Side-chain replacements in a minibinder against a peptidase M24 domain-containing protein

The target is a bacterial peptidase M24 domain-containing protein.

Target sequence: MVSFGKVSNELRHKQEAVCRVDTVLNLASTPGTPLSEVLQQGIEQYALEGFSDEWHHHHQGGLTGYEGRDVRATPDAPDLIQAPDAVAWNPSITGVKSEDTFLVRDKGVENLTLSEDWPQITSSTSLGTLARPDILER

Starting binder sequence: HHHISLKGLNEKERKKVLKELIKKAEELLKRLEENPNDEKVREEIEEELREYHTVFVGDVVRNQTPESKRLFKEFIKVYKEIKLILN

Predicted starting complex, target first:
Amino acid sequence: MVSFGKVSNELRHKQEAVCRVDTVLNLASTPGTPLSEVLQQGIEQYALEGFSDEWHHHHQGGLTGYEGRDVRATPDAPDLIQAPDAVAWNPSITGVKSEDTFLVRDKGVENLTLSEDWPQITSSTSLGTLARPDILER
Amino acid sequence: HHHISLKGLNEKERKKVLKELIKKAEELLKRLEENPNDEKVREEIEEELREYHTVFVGDVVRNQTPESKRLFKEFIKVYKEIKLILN
């Protein structure tokens, strides 16, 4: 995300929150786990951040490029994540969002789209920690 | 109805096809920038872009080499620019 001018404390707080939701969704994307269970963990993180209503404004993502198409997570989606699959989660809170494409491995996930020239924040959650893109001030 | 496949291609052949697709995606972006409100152009670009995206994801998932990842990242930059305009 790019911001012209100073980033407000409210915008920075929302960015940090959405990055933690994004971190939960990616770290929960483990082999054998249904998309519905990953989504549920993301929804719980939204609530922990104080944004429990935001998840239903937009689709949260899911499997990307799977057999020629994307498979979106829904509360009852039975589709299982496998290694190696690609996931692209795009959680949003009004005014901010976070999205990268991750490769699912037998052990952990690999960010395929992380830019080393972009500012990053460390997002720590109960499932672990990921480096997530921060707001770029111009 | 275009089906692009990397099946049976060696690493050199896959690299060539993927680089061509990045160039084609850049051409899609230019065409969309010149015709941003043409519904037929938007539909054609969205369909072609989806096919290219599937090819790139499949390559990086199956091959997982430094080059596959670099090419995927390069394509995704163009992909995101197109999606921003289509949105």
């Amino acid at each position: 995300m790019v911001s012209f001018g100073k980033v407000s404390n409210e915008l920075r707080h929302k960015q940090e929150a959405v990055c933690r939701v994004d971190t939960v969704l990616n770290l929960a994307s483990t082999p054998g786990t249904p998309l519905s269970e990953v989504l549920q963990q993301g929804i719980e993180q939204y609530a922990l951040e104080g944004f429990s209503d935001e998840w239903h404004h937009h689709h949260q993502g899911g499997l990307t490029g799977y057999e020629g198409r994307d498979v979106r997570a829904t509360p009852d989606a039975p589709d299982l994540i496998q290694a190696p699959d690609a996931v692209a989660w795009n959680p949003s809170i009004t005014g901010v969002k976070s999205e990268d494409t991750f490769l699912v491995r037998d052990k952990g996930v690999e960010n395929l789209t992380l830019s080393e020239d972009w500012p990053q924040i460390t997002s720590s959650t109960s499932l672990g920690t990921l480096a997530r893109p921060d707001i770029l001030e111009r | 109805h275009h089906h692009i496949s990397l099946k049976g291609l060696n690493e050199k052949e896959r690299k060539k096809v993927l680089k061509e697709l990045i160039k084609k995606a850049e051409e899609l972006l230019k065409r969309l920038e010149e015709n941003p409100n043409d519904e037929k152009v938007r539909e054609e670009i969205e369909e072609e872009l989806r096919e290219y995206h599937t090819v790139f994801v499949g390559d990086v998932v199956r091959n997982q080499t430094p080059e596959s990842k670099r090419l995927f990242k390069e394509f995704i930059k163009v992909y995101k620019e197109i999606k921003l305009i289509l949105n």

All structures here are generated by a model, and every effect on binding is predicted from them rather than measured.

Candidate 1 makes the replacements V60->Y, K73->A and I76->M in the starting binder, which serves as the reference. It is predicted to weaken binding greatly. In the reference, V60 on helix 2 rests against target L112, while K73 and I76 on helix 3 lie against target T113, and K73 also hydrogen-bonds to the backbone of target L114. The candidate cannot be placed reliably on the target. Tyrosine may be too bulky for the valine's space, but its effect cannot be separated from the other two.

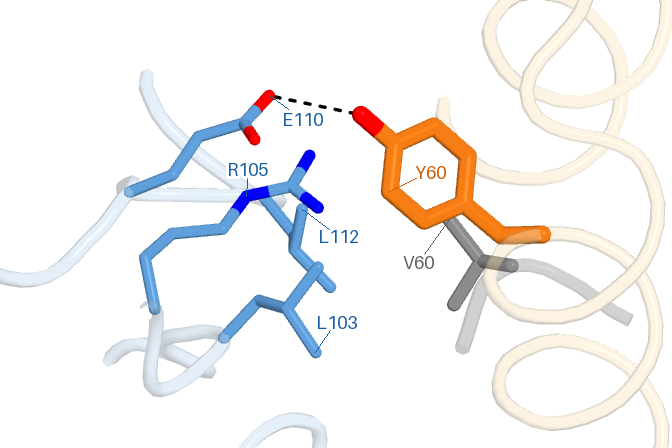
V60->Y beside target L103, R105, E110 and L112, with the old side chain in gray, the new one in orange and target residues in blue. Throughout, dashed lines are the polar contacts of just the one model drawn; the text follows the consensus of the predictions, so the two can differ.

Candidate 2 combines R50->F, K73->E and K80->E, and it underperforms the reference by a wide margin in silico. Before the change, binder R50 only grazes target G68, K73 contacts target T113 and L114, and K80 just reaches target E99 and D100. No dependable bound arrangement emerges afterward. Three positive charges are gone and a glutamate now sits where two target acids were close by, so repulsion is a plausible contributor.

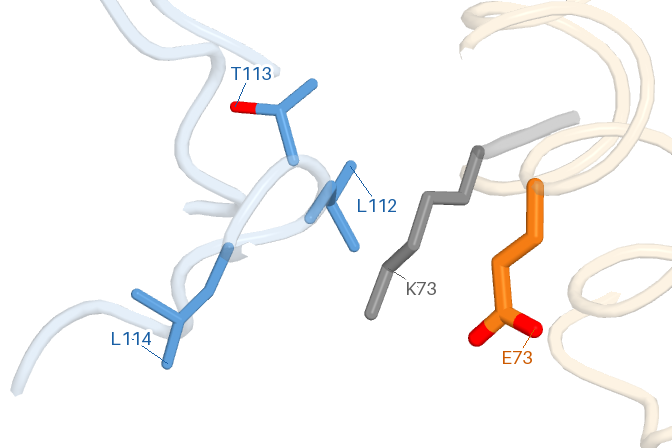
K73->E with target L112, T113 and L114.

Candidate 3 carries K69->F, I76->A and E81->L, all on helix 3, and is predicted to strengthen binding. Binder K69 had a salt bridge to target E110 and touched L112, but it also lay near the positive target R105. F69 gives up both charge interactions and settles against target L103 and L112, a nonpolar pair that should suit an aromatic ring. A76 keeps the contact with target T113, and position 81 has no lasting contact in either form.

Elsewhere, binder H53 and Q64 gain hydrogen bonds to target T101 and R105, respectively, and T54 meets target G65. Q64 leaves target L103, and K73 loses its backbone hydrogen bond. The phenylalanine offers the clearest chemical explanation, though it is not tested alone. All three replacements enter the reference.

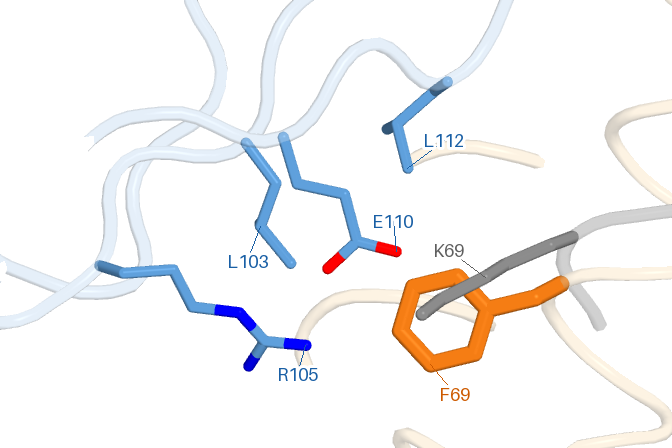
K69->F with target L103, R105, E110 and L112.

Candidate 4, with T54->N alone, outperforms the reference in silico. The threonine on helix 2 simply leaned on target G65. Asparagine touches both G65 and G68 in that target loop and hydrogen-bonds to target T64 and the G65 backbone. Glycines leave the main chain accessible, and the amide probably has the reach and polarity to make use of this surface. N54 is carried forward.

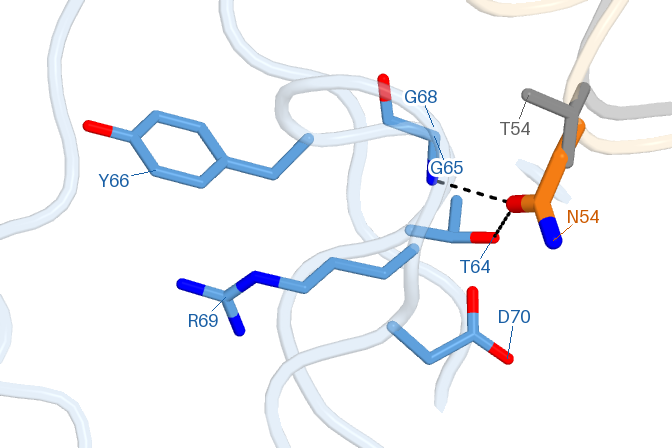
T54->N with target T64, G65, Y66, G68, R69 and D70.

Candidate 5 introduces N54->V, A76->V and L84->A, and predicted binding weakens sharply. V54 still touches target G68, but its side chain cannot form the asparagine's hydrogen bonds. On helix 3, L84 lay against target M1, V2 and W118, whereas alanine only skims the latter two. V76 remains on target T113. Binder V60, V61 and F72 also lose contacts. Giving up a polar anchor and a hydrophobic one together likely explains the drop, and the reference stands.

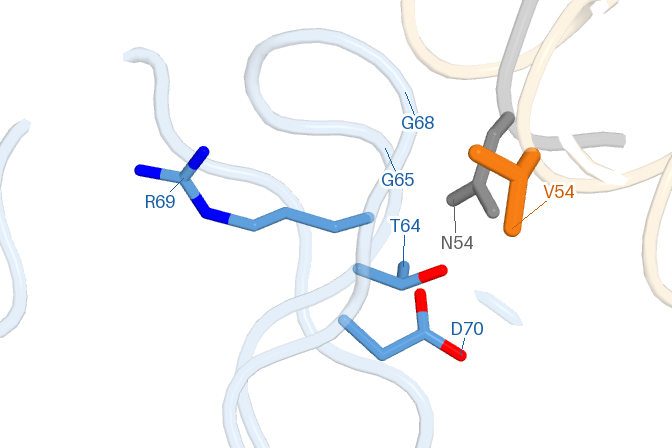
N54->V with target T64, G65, G68, R69 and D70.

Candidate 6 pairs H53->N with K80->T and strongly underperforms in silico. In the reference, H53 sits against target T64 and T101, hydrogen-bonding to the latter, while K80 forms a salt bridge with target D100 and a hydrogen bond to the T113 backbone. The binder now shifts, with N53 meeting target G68 and R69 and the short, neutral T80 touching target E99. Neither reproduces the old polar interactions, and either loss could be responsible.

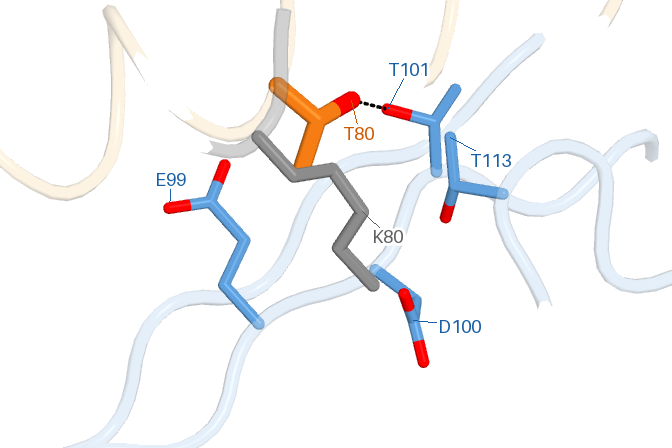
K80->T with target E99, D100, T101 and T113, the old binder superimposed on the new pose.

Candidate 7, with Q64->E and A76->L, is predicted to weaken binding substantially. Q64, in the binder loop between helices 2 and 3, touched target P84 and hydrogen-bonded to R105. E64 makes a salt bridge with that arginine but leaves the proline, and L76 stays on target T113. Although N54 and V57 gain contacts, binder V60 and F69 both come off target L103, and H53 comes off target T64. The new charge pair apparently cannot offset the lost packing, which either replacement might cause.

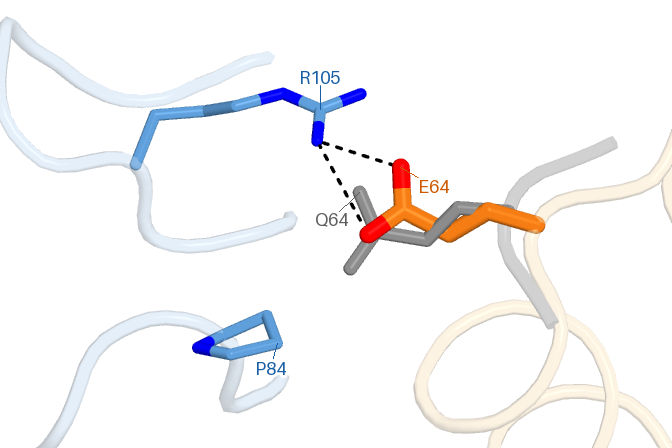
Q64->E with target P84 and R105.

Candidate 8 makes the replacement V60->I and performs on a par with the reference in silico. Valine contacts target L103 and L112, while isoleucine contacts only L103. The extra carbon preserves the branched, nonpolar character but brings no evident benefit, so V60 stays.

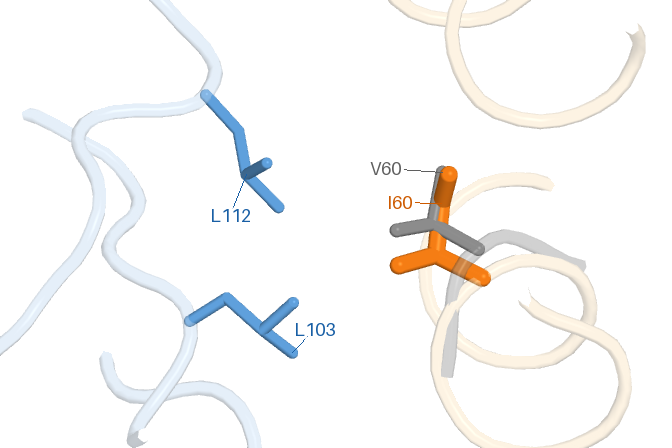
V60->I with target L103 and L112.

Candidate 9 brings together N54->F, V60->P and K83->L. The prediction is much weaker binding, with no trustworthy placement on the target. Phenylalanine removes the amide that bonded to target T64 and G65, and leucine removes the charge that binder K83 paired with target E99. Proline may also distort helix 2 where it faces target L103 and L112. Any of these could account for the result.

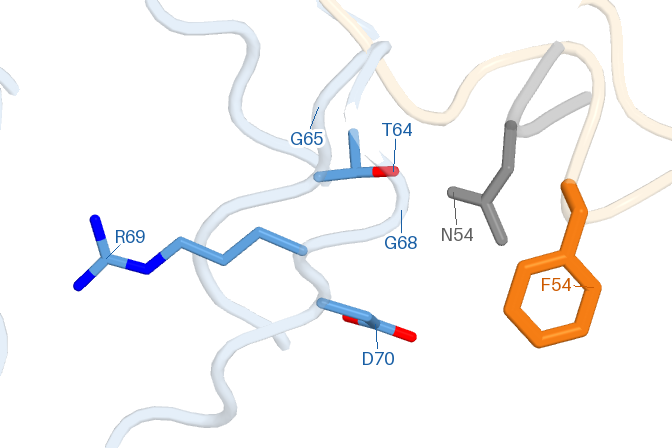
N54->F with target T64, G65, G68, R69 and D70.

Candidate 10 changes only V57->M and underperforms heavily in silico. V57 on helix 2 fits against target T64 and G65. Methionine keeps the glycine contact and extends to target A86, and the binder moves. Binder R62 and K73 pick up contacts with target Y66 and L114, but the hydrogen bonds from H53 to target T101 and from N54 to the target G65 backbone break. The longer side chain seems to push its neighbors out of position.

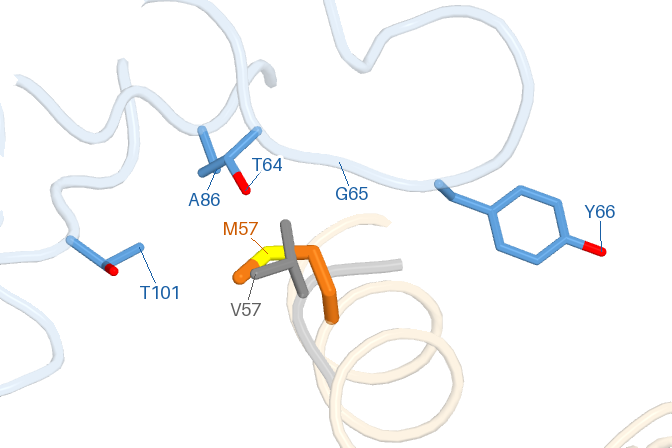
V57->M with target T64, G65, Y66, A86 and T101.

Candidate 11 has V57->L, which is predicted to weaken binding severely. Where valine sat against target T64 and G65, leucine yields no credible complex to inspect. Leucine and methionine are both hydrophobic and both reach farther than valine, so these two single replacements suggest that room at position 57 is tight.

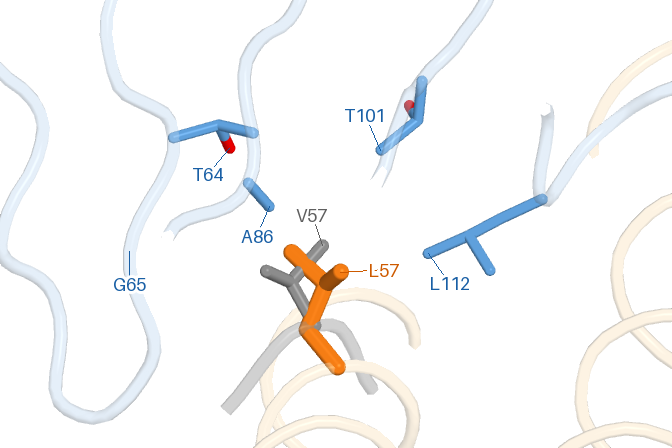
V57->L with target T64, G65, A86, T101 and L112.

Candidate 12 contains N54->H, V61->Y and A76->Q, and it falls far below the reference in silico. The original residues contacted the target's T64 to G68 loop, P84 and T113, respectively. All three replacements add bulk, making crowding a reasonable guess, but the modelled complex is too uncertain to show where.

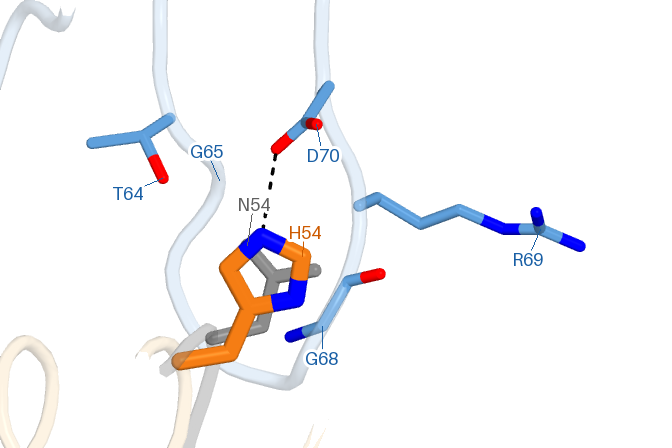
N54->H with target T64, G65, G68, R69 and D70.

Candidate 13, L84->I, leaves predicted binding essentially unchanged. Isoleucine holds on to target W118 while losing the leucine's contacts with target M1 and V2. This hints that the tryptophan is the more important partner in this hydrophobic patch. The reference keeps L84.

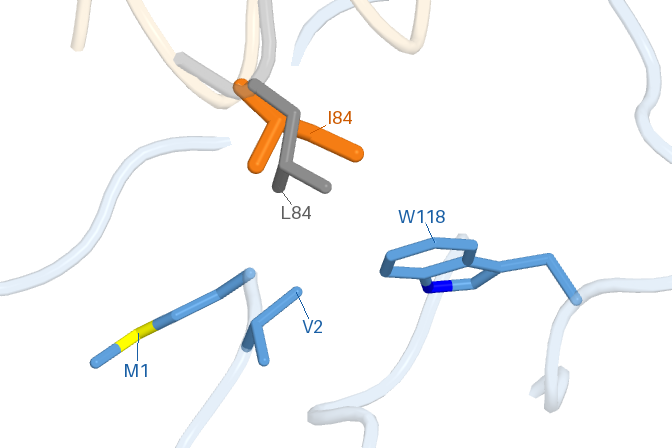
L84->I with target M1, V2 and W118.

Candidate 14 combines E39->P and F72->M and outperforms the reference in silico. Position 39 on helix 2 makes no sustained contact with the target before or after. On helix 3, F72 touched target T101, L112 and T113, whereas M72 touches only L112, so the contacts do not explain the gain. A flexible methionine might ease the fit, or proline might act through the binder's own fold. Both replacements pass into the reference.

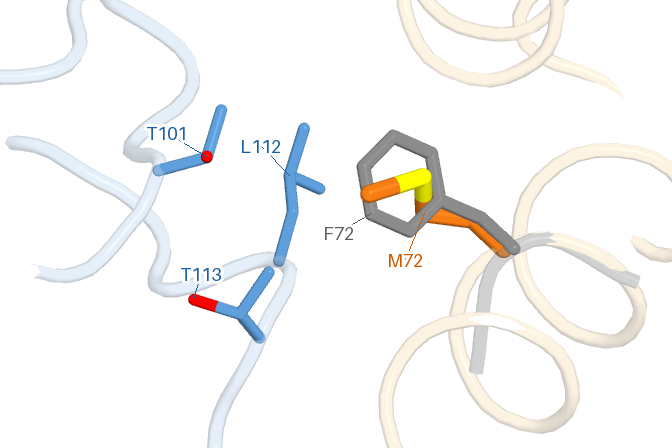
F72->M with target T101, L112 and T113.

Candidate 15 carries R62->Q, K73->L and K80->R and is predicted to weaken binding. Position 62 brushes target Y66 either way. L73 trades the lysine's salt bridge with target E116 for contact with T113. R80 preserves the interactions with target D100 and the T113 backbone and also reaches W118. Binder N87 gains a hydrogen bond to target K97, while V60 loses target L103. The lost salt bridge and leucine contact may outweigh the additions, and none of the replacements is kept.

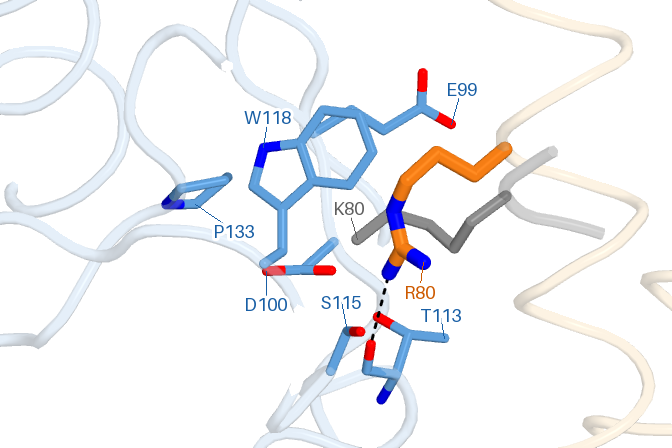
K80->R with target E99, D100, T113, S115, W118 and P133.

Candidate 16, with K15->E, L18->Y and V60->I, underperforms in silico. The two helix 1 positions have no stable target contact in either version. I60 only grazes target L112, where valine engaged both L103 and L112. Binder H53, N54 and V61 gain contacts, but Q64 loses target P84, K83 loses its salt bridge to target E99, and L84 loses target W118. Since V60->I alone was neutral in an earlier reference, indirect effects from helix 1 or the changed background may be involved.

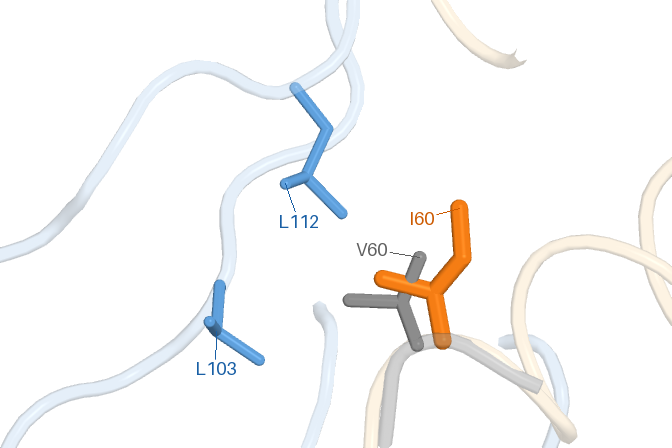
V60->I with target L103 and L112.

Candidate 17 introduces N54->A, A76->V and Y79->S, and binding is predicted to weaken markedly. A54 cannot hydrogen-bond to target T64 as asparagine did, and it scarcely reaches G65 and G68. V76 remains against target T113, while S79 loses the tyrosine's faint contact with target E99 and T113. Binder H53, V57 and K83 lose interactions too. The result fits an anchoring role for N54, although the other replacements may contribute.

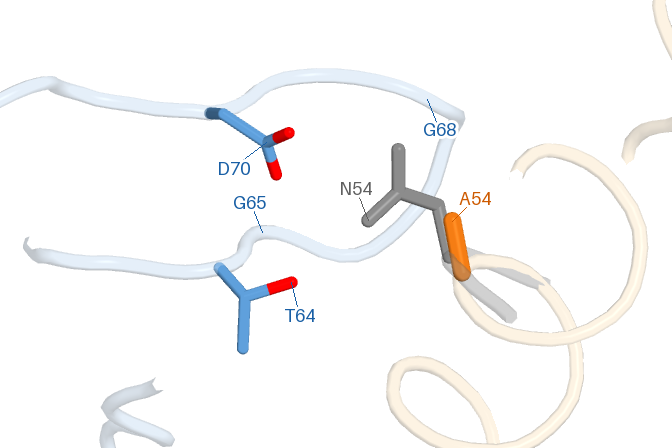
N54->A with target T64, G65, G68 and D70.

Candidate 18 pairs N54->D with A76->E and greatly underperforms in silico. Aspartate has nearly the shape of asparagine, but it puts a negative charge near target D70 and loses the hydrogen bond to T64. E76 still touches target T113. Binder V61 gains target Y66, while H53 separates from target T101 and V57 from target T64. Repulsion at position 54 plausibly loosens this stretch of helix 2, though the second acid may share the blame.

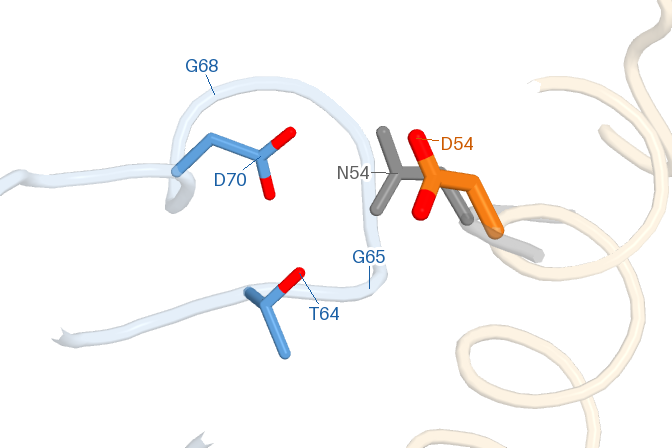
N54->D with target T64, G65, G68 and D70.

Candidate 19 makes the replacement G58->A, with no appreciable change in predicted binding. Both residues sit on helix 2 at the fringe of target G65. The added methyl group appears to be tolerated without forming a useful contact, and G58 stays.

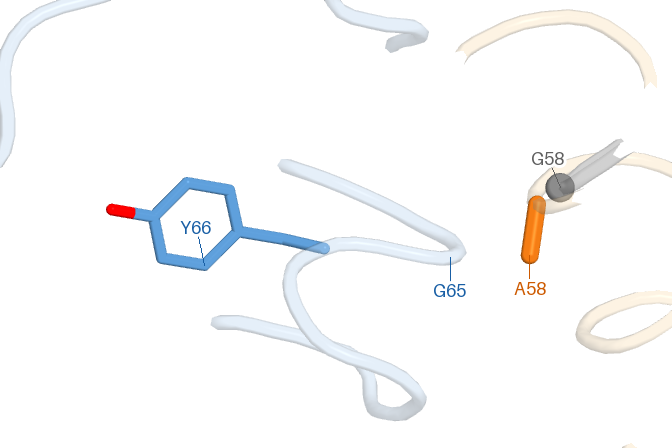
G58->A with target G65 and Y66.

The best design overall is candidate 14, which carries E39->P, T54->N, K69->F, F72->M, I76->A and E81->L. It far outperforms the starting binder in silico, and its interface is modelled with confidence.

Final binder sequence: HHHISLKGLNEKERKKVLKELIKKAEELLKRLEENPNDPKVREEIEEELREYHNVFVGDVVRNQTPESFRLMKEFAKVYKLIKLILN

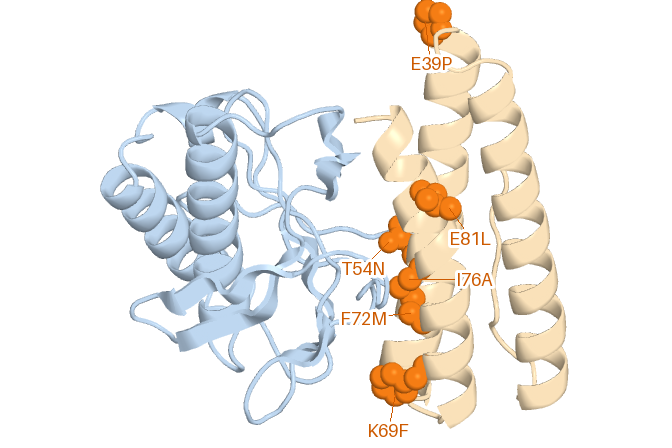
The whole final complex, with the target in pale blue, the binder in pale orange and side chains that differ from the start as orange spheres.

Against this target, the predictions favor a closely fitted helix 2. Binder H53 hydrogen-bonds to target T101, a neutral amide at position 54 hydrogen-bonds to target T64 and lies along the neighboring glycines, and a compact valine at 57 fits against the same loop. Positions 54 and 57 have the firmest support because single replacements isolate them. Target L103 and L112 are best served by nonpolar side chains, here binder V60, F69 and M72, with binder Q64 alongside on target P84 and R105.

Along helix 3, the favored design places lysines at 73, 80 and 83 opposite target E116, D100 and E99, respectively, alanine at 76 against target T113, and leucine at 84 against target W118, where isoleucine does about as well. The predictions argue against longer side chains at 57. With less certainty, since the replacements came in groups, they also argue against giving up H53 or N54, enlarging A76, putting tyrosine or proline at 60, shortening L84, removing the paired lysines, or bringing acids near the target's own.